# Substitutions in a minibinder against a DUF4136 protein

The target is a DUF4136 domain-containing protein from Gammaproteobacteria.

Target sequence: MNRSLITSALAACLFALPALQQANAQLFPRGNGLALADVDRFDMYVQILDWVDIEQDETTFRLSTLKEFEEQLAEVGIRRQAASRDYLVCALQARQQDNEVTYSTSLEYWQLESTGPHRLIWQQSRLAGSTARRFDAERVAADCAGVLIAEWQRWNNT

Starting binder: NGVTPEDRRDYQPNKDMLVFAIEDYKVGLLSEEDVEEVIELAEEHKPSIVKLMMKLVPGVKNEEEAKKLFDKELEEAKEKLKE

Modelled complex:
């Protein structure tokens, strides 16, 4: 059995409850971004935790979102570095009903200790909605990148 | 490193990092060398991952079983890299 499914399910449960109860653009932070100070190289992942009735291919959407995410971060000097102990996850849950998509994004900053477990250092999630036609990788990537850039610039005030 | 209830809420993202790295490689977002670095990182953390497998993966009862599962998944990733 894949332990990532268990980890993803726990995170999904935490974010799914707000999405089911409210339709607002609230941010749900955990931790703070102090550890982002002086770090401009991260590994990066997009993870789709829930994909309900969405009429787009999940894998294609994940890869397109990652490409957009990397490109938007590169504009402010944040680069992907494979196998970095500092890494970012743009986690997505999405549901389509009729012509409307309700989704949440969670931008997560993780650190891998030298011999220890992966640790979630900071995260910030967002609830959003769009029409099915406007729901695309660029929008999701912008939601994740915007959250990261805002916090990163706060701690890397150049 | 002892696992506490709080640690379970903060435990690592799964081994899907290797799966994602290979997918990213196949569309040109990562190089083969990049994926090799992800593999090396996983190998470096094998003891830590094995301990978590024993506690969190149903059906893994001891260290020997966890090591076999880790080695199997790592070899599968290496094979996919060659595809």
């Amino acid at each position: 059995m894949n332990r990532s499914l268990i980890t993803s399910a726990l995170a999904a449960c935490l974010f799914a409850l707000p999405a089911l109860q409210q339709a607002n653009a609230q941010l749900f932070p955990r931790g703070n971004g102090l550890a982002l100070a002086d770090v401009d190289r991260f590994d990066m992942y997009v993870q789709i935790l829930d994909w309900v009735d969405i009429e787009q291919d999940e894998t294609t959407f994940r890869l397109s979102t990652l490409k957009e995410f990397e490109e938007q971060l590169a504009e402010v000097g944040i680069r992907r570095q494979a196998a970095s102990r500092d890494y970012l996850v743009c986690a997505l849950q999405a549901r389509q009903q009729d012509n409307e998509v309700t989704y949440s994004t969670s931008l997560e900053y993780w650190q891998l200790e030298s011999t220890g477990p992966h640790r979630l250092i900071w995260q910030q999630s967002r609830l959003a909605g769009s029409t099915a036609r406007r729901f695309d990788a660029e929008r999701v990537a912008a939601d994740c990148a915007g959250v990261l850039i805002a916090e990163w610039q706060r701690w890397n005030n150049t | 490193n002892g696992v506490t209830p709080e640690d379970r809420r903060d435990y690592q993202p799964n081994k899907d990092m290797l799966v994602f790295a290979i997918e990213d490689y196949k569309v040109g977002l990562l190089s083969e060398e990049d994926v090799e670095e992800v593999i090396e990182l996983a190998e470096e953390h094998k003891p830590s991952i094995v301990k978590l497998m024993m506690k969190l993966v149903p059906g893994v009862k001891n260290e020997e079983e966890a090591k076999k599962l880790f080695d199997k998944e790592l070899e599968e990733a290496k094979e996919k890299l060659k595809e």

None of these binders has been made or tested; all structures and effects on binding are predictions.

## Round 1: L30W

Binder L30, in the loop between helices 1 and 2, rests against target R80. What happens with tryptophan here?

Predicted binding is far weaker, so the starting design remains the incumbent, the best so far. The variant finds no reliable pose, perhaps because the bulky indole cannot fit the space leucine fills.

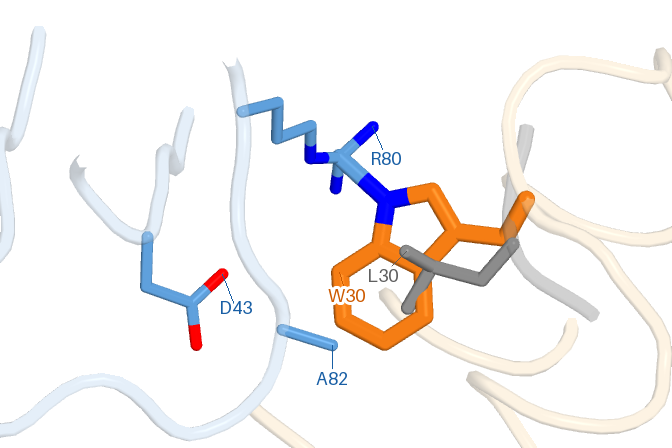
L30W near target D43, R80 and A82, with the old side chain gray, the new one orange and target residues blue, as in all close-ups. These views use one predicted model apiece and draw its polar contacts as dashes; the discussion ignores those that don't recur across predictions.

## Round 2: D24R

On helix 1, binder D24 forms salt bridges with target R62 and R80. What does reversing its charge do?

It makes predicted binding much weaker and is discarded. No dependable pose emerges. The likely cause is that attraction to the target's arginines becomes repulsion.

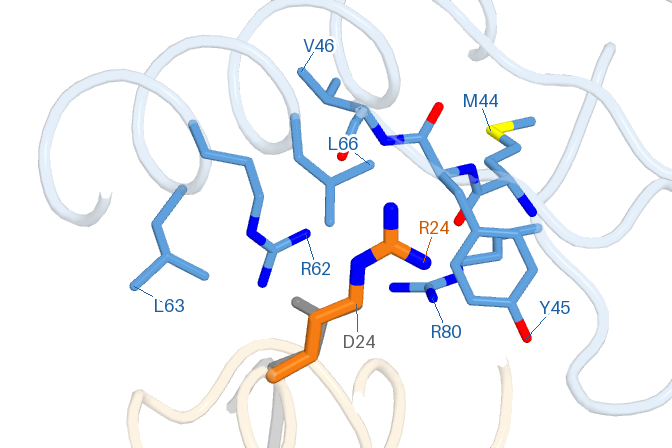
D24R laid onto the earlier design's pose, near target R62, L63, L66 and R80.

## Round 3: V38Y

Binder V38, on helix 2, touches target A83. How does tyrosine fare in its place?

Predicted binding is stronger, and V38Y joins the incumbent. The tyrosine lies against target D43, A82 and A83 and hydrogen-bonds to D43, R80 and the A83 backbone. A ring tipped with a hydroxyl seems to reach polar partners that valine cannot. The pose also shifts, and binder D10 and S48 gain hydrogen bonds to the backbone of target H118 and T115, respectively, which may contribute.

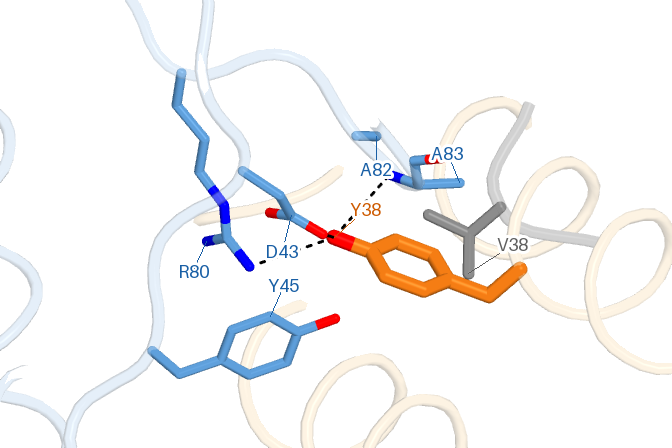
V38Y with target D43, R80, A82 and A83.

## Round 4: E23M

Binder E23, on helix 1, makes a salt bridge to target R62. Can methionine stand in for it?

The model predicts weaker binding, and E23 stays. Methionine only grazes target R62 and L63, apparently too little to repay the lost charge pair.

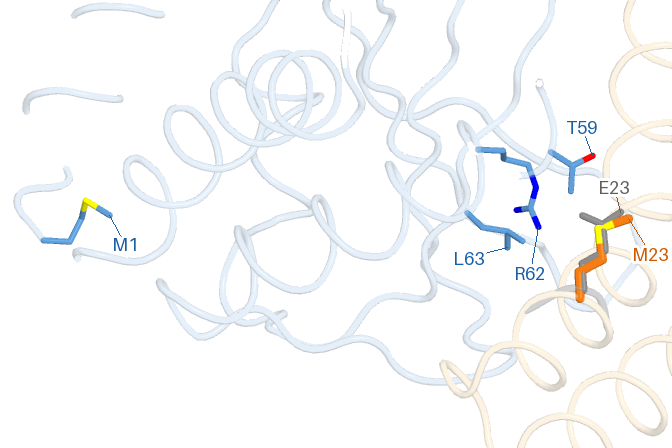
E23M with target T59, R62 and L63.

## Round 5: L30A

What if the binder's loop residue L30, which leans on target R80, shrinks to alanine?

Far weaker binding is predicted, and leucine is retained. Again the binder has no trustworthy pose. With both a larger and a smaller residue faring badly, leucine's size and shape probably matter, whether for meeting R80 or for holding the loop in place.

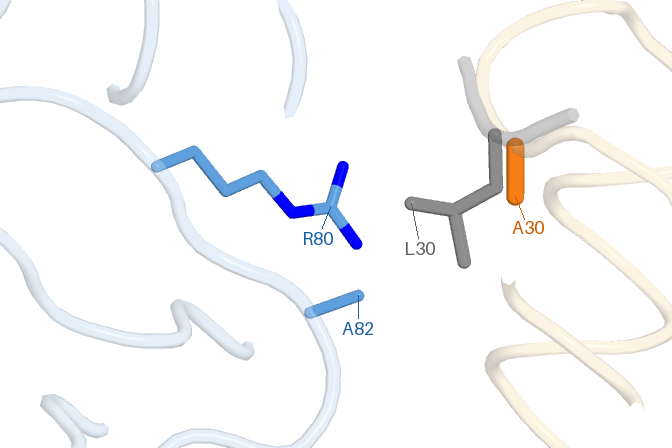
L30A near target R80 and A82.

## Round 6: H45M

Binder H45, on helix 2, now hydrogen-bonds to target R85 and contacts L112. What comes of a methionine?

The result is stronger predicted binding, so H45M is carried forward with V38Y. In a shifted pose, methionine sits against target L112 and T115. A flexible nonpolar chain may suit this patch well enough to outweigh the lost hydrogen bond.

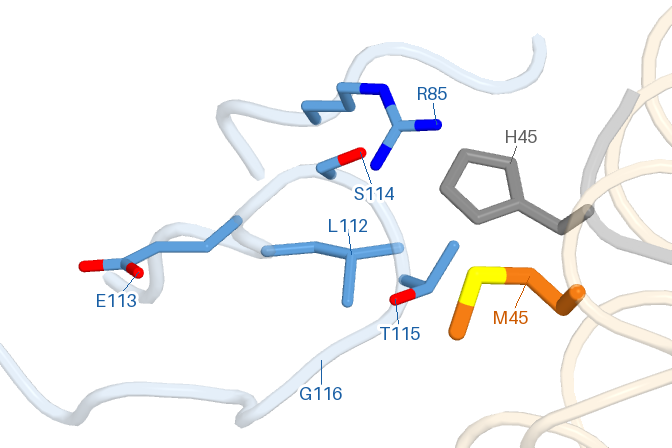
H45M with target R85, L112 and T115.

## Round 7: N14H

On helix 1, binder N14 hydrogen-bonds to target H118. Does histidine make a difference?

Predicted binding is about the same, and the incumbent stands. The pose moves and the histidine holds no consistent target contact, suggesting that the original hydrogen bond adds little.

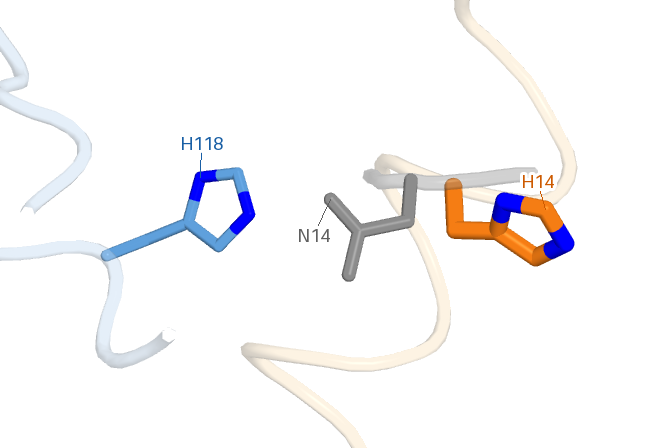
N14H near target H118.

## Round 8: P13H

Binder P13, also on helix 1, lies against target H118. How does the design respond to histidine here?

Its predicted binding is stronger, and the incumbent becomes P13H/V38Y/H45M. The pose adjusts, with the histidine nestling against target Y87, W110 and H118 and hydrogen-bonding to Y87. A polar ring plausibly suits this aromatic cluster, and removing proline may also steady the helix.

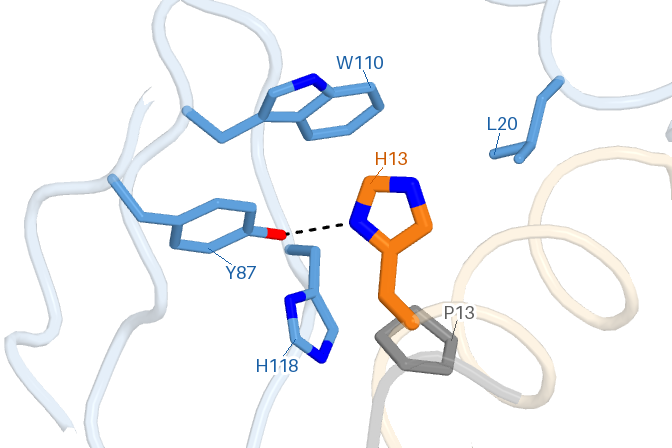
P13H with target Y87, W110 and H118.

## Round 9: E37A

Binder E37, on helix 2, just brushes target A82 and A83. What follows from trimming it to alanine?

Little changes in predicted binding, and E37 is kept. Alanine skims the same residues, so the carboxylate appears to do little at the interface.

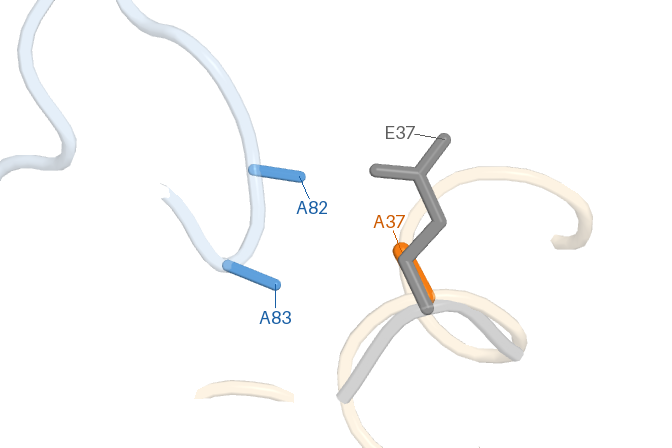
E37A near target A82 and A83.

## Round 10: N14H

With H13 now beside it, binder N14 still hydrogen-bonds to target H118. How does histidine fare in this setting?

Once more predicted binding is level, and N14 remains. This time histidine keeps the hydrogen bond and presses against target L112 and H118. Binder M45 gains contact with target S114, while binder S48 stops packing against target T115. Different contacts need not bring a net gain.

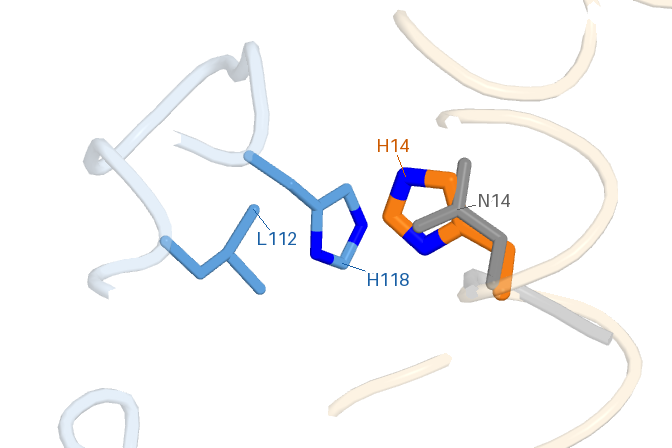
N14H with target L112 and H118.

## Round 11: D34E

Binder D34, on helix 2, sits against target A82. Does a longer acid matter?

Predicted binding hardly moves, leaving the incumbent in place. Glutamate keeps the same charge and the same contact, and its extra reach finds no new partner.

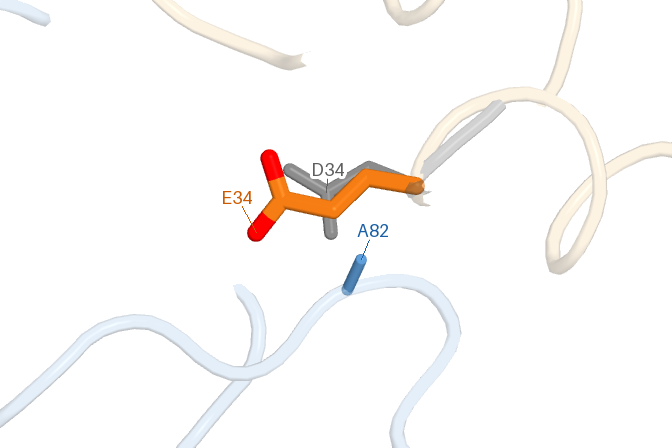
D34E with target A82.

## Round 12: M45L

Binder M45 covers target L112 and T115. How does branched leucine compare?

The two are about equal in predicted binding, and methionine stays. Leucine meets the same residues, suggesting that this site favors a medium-sized nonpolar chain, with no special need for sulfur.

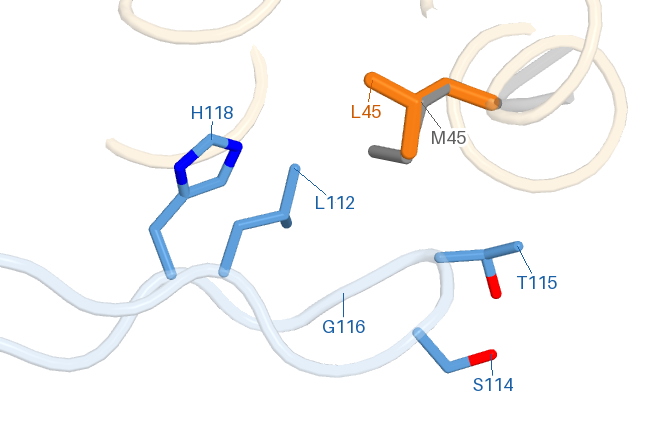
M45L with target L112 and T115.

## Round 13: D10K

Binder D10, on helix 1, contacts target P117 and H118 and hydrogen-bonds to the H118 backbone. What does lysine do here?

Predicted binding becomes weaker, and the substitution is dropped. Lysine touches only target H118, and the pose shifts. Binder H13 trades its hydrogen bond to target Y87 for one to Q47, while binder F20 and M45 lose target Y45 and T115, respectively. Binder R9 gains a hydrogen bond to target Q47 and a salt bridge to E108, apparently without making up the loss. Aspartate may help hold the binder in position.

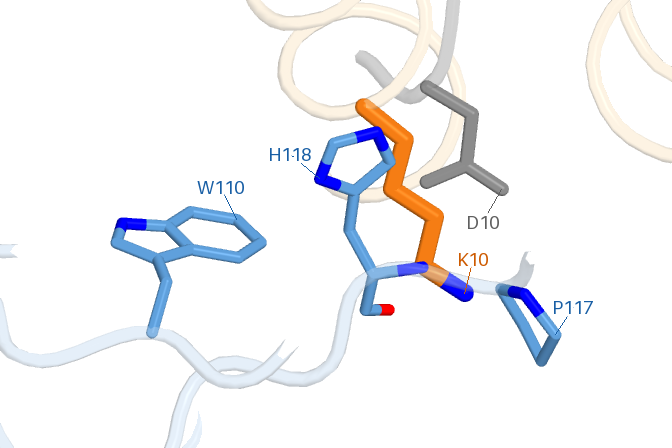
D10K with target W110, P117 and H118.

## Round 14: S48A

Binder S48, on helix 2, touches target T115 and hydrogen-bonds to its backbone. What is the effect of removing the hydroxyl?

There is no clear change in predicted binding, so serine is left in place. Alanine has no lasting target contact, which implies that this hydrogen bond is dispensable.

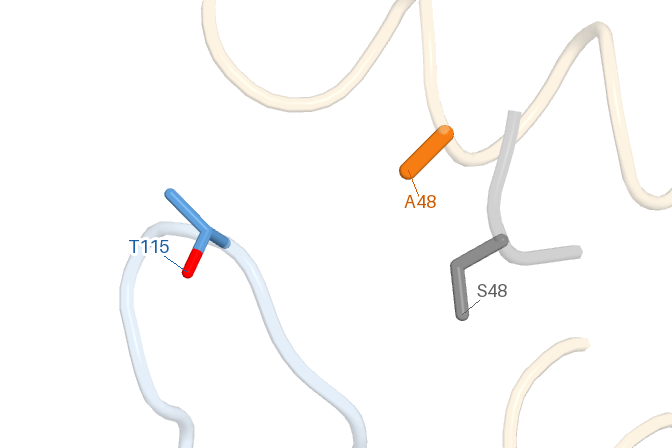
S48A near target T115.

## Round 15: M17R

Binder M17, on helix 1, rests among target Y45, Y87 and H118. How does arginine behave there?

Predicted binding holds steady, and M17 is retained. Arginine still contacts both tyrosines and adds a salt bridge to target D43 and a hydrogen bond to the S84 backbone, but leaves H118. Binder H13 switches its hydrogen bond from target Y87 to Y45, which binder D16 now also touches. Gains and losses may cancel.

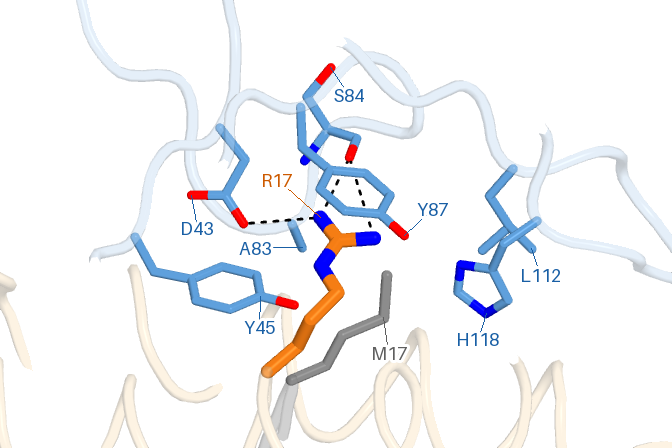
M17R with target D43, Y45, S84 and Y87.

## Round 16: V27A

Binder V27, on helix 1, meets target L63. What happens with the smaller alanine?

The variant matches the incumbent in predicted binding and is not adopted. Alanine still reaches target L63, so a methyl group seems sufficient.

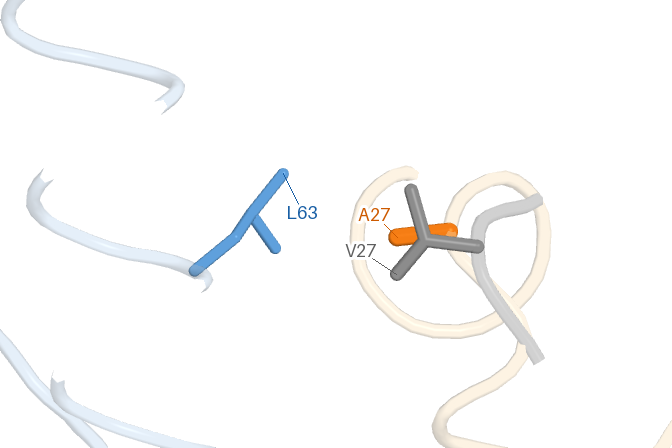
V27A with target L63.

## Round 17: R9L

Binder R9, on helix 1, lies along target W110 and hydrogen-bonds to the H118 backbone. Can leucine take its place?

Predicted binding is essentially unchanged, and R9 stays. Leucine only glances off target W110 and loses the hydrogen bond. The contacts do not explain why this costs so little.

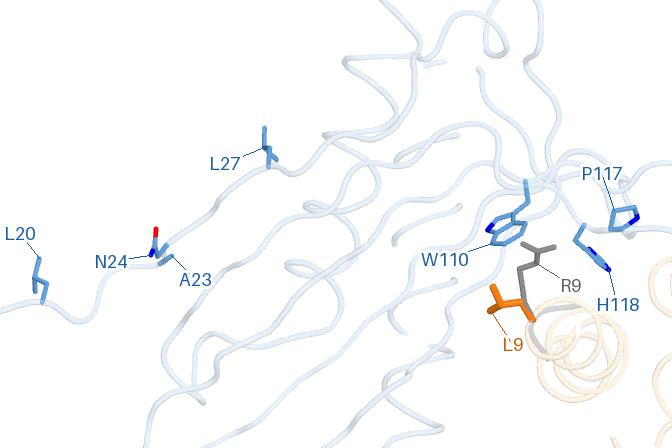
R9L near target W110, P117 and H118.

## Round 18: F20M

Binder F20, on helix 1, packs against target Y45 and R62. What does exchanging its ring for methionine do?

Predicted binding stays much the same, and the incumbent keeps F20. Methionine holds both contacts and also reaches target Q47, so nonpolar bulk may matter more than aromaticity.

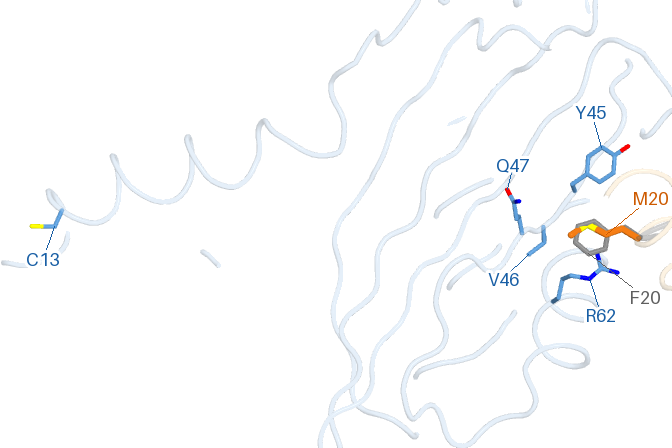
F20M with target Y45, Q47 and R62.

## The resulting design

The best design overall is P13H/V38Y/H45M, with a confidently modelled interface and far stronger predicted binding than the start.

Final binder: NGVTPEDRRDYQHNKDMLVFAIEDYKVGLLSEEDVEEYIELAEEMKPSIVKLMMKLVPGVKNEEEAKKLFDKELEEAKEKLKE

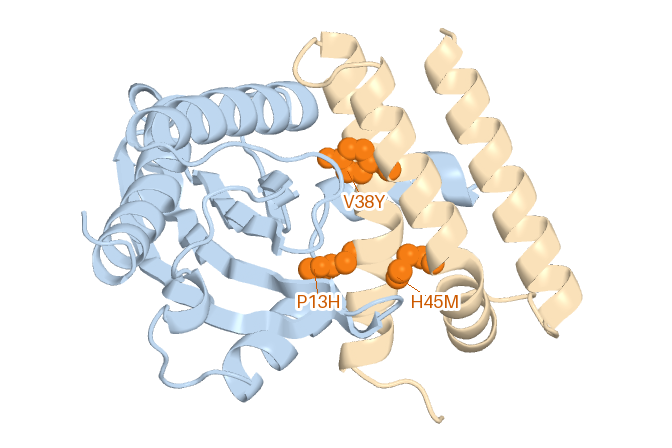
The whole final complex, with the target pale blue, the binder pale orange and the side chains that differ from the start as orange spheres.

## What this target wants from a binder

Around target R62 and R80, the predictions favor acids at binder positions 23 and 24 and leucine at 30. Elsewhere they favor tyrosine at binder 38, bonding to target D43, R80 and A83; histidine at 13, against target Y87, W110 and H118; and methionine or leucine at 45, over target L112 and T115. Aspartate is preferred at binder 10, beside the target H118 backbone.

Binder positions 17 and 20 cover target Y45 and accept either of the sizeable side chains tried at each. Positions 9, 14, 27, 34, 37 and 48 also tolerate the substitutions tried, with no predicted gain. The binder's L29, L41 and E44 contact the target but were never varied.

Above all, the predictions argue against arginine at binder 24 and a much larger or smaller residue at 30. They also disfavor methionine at 23 and lysine at 10.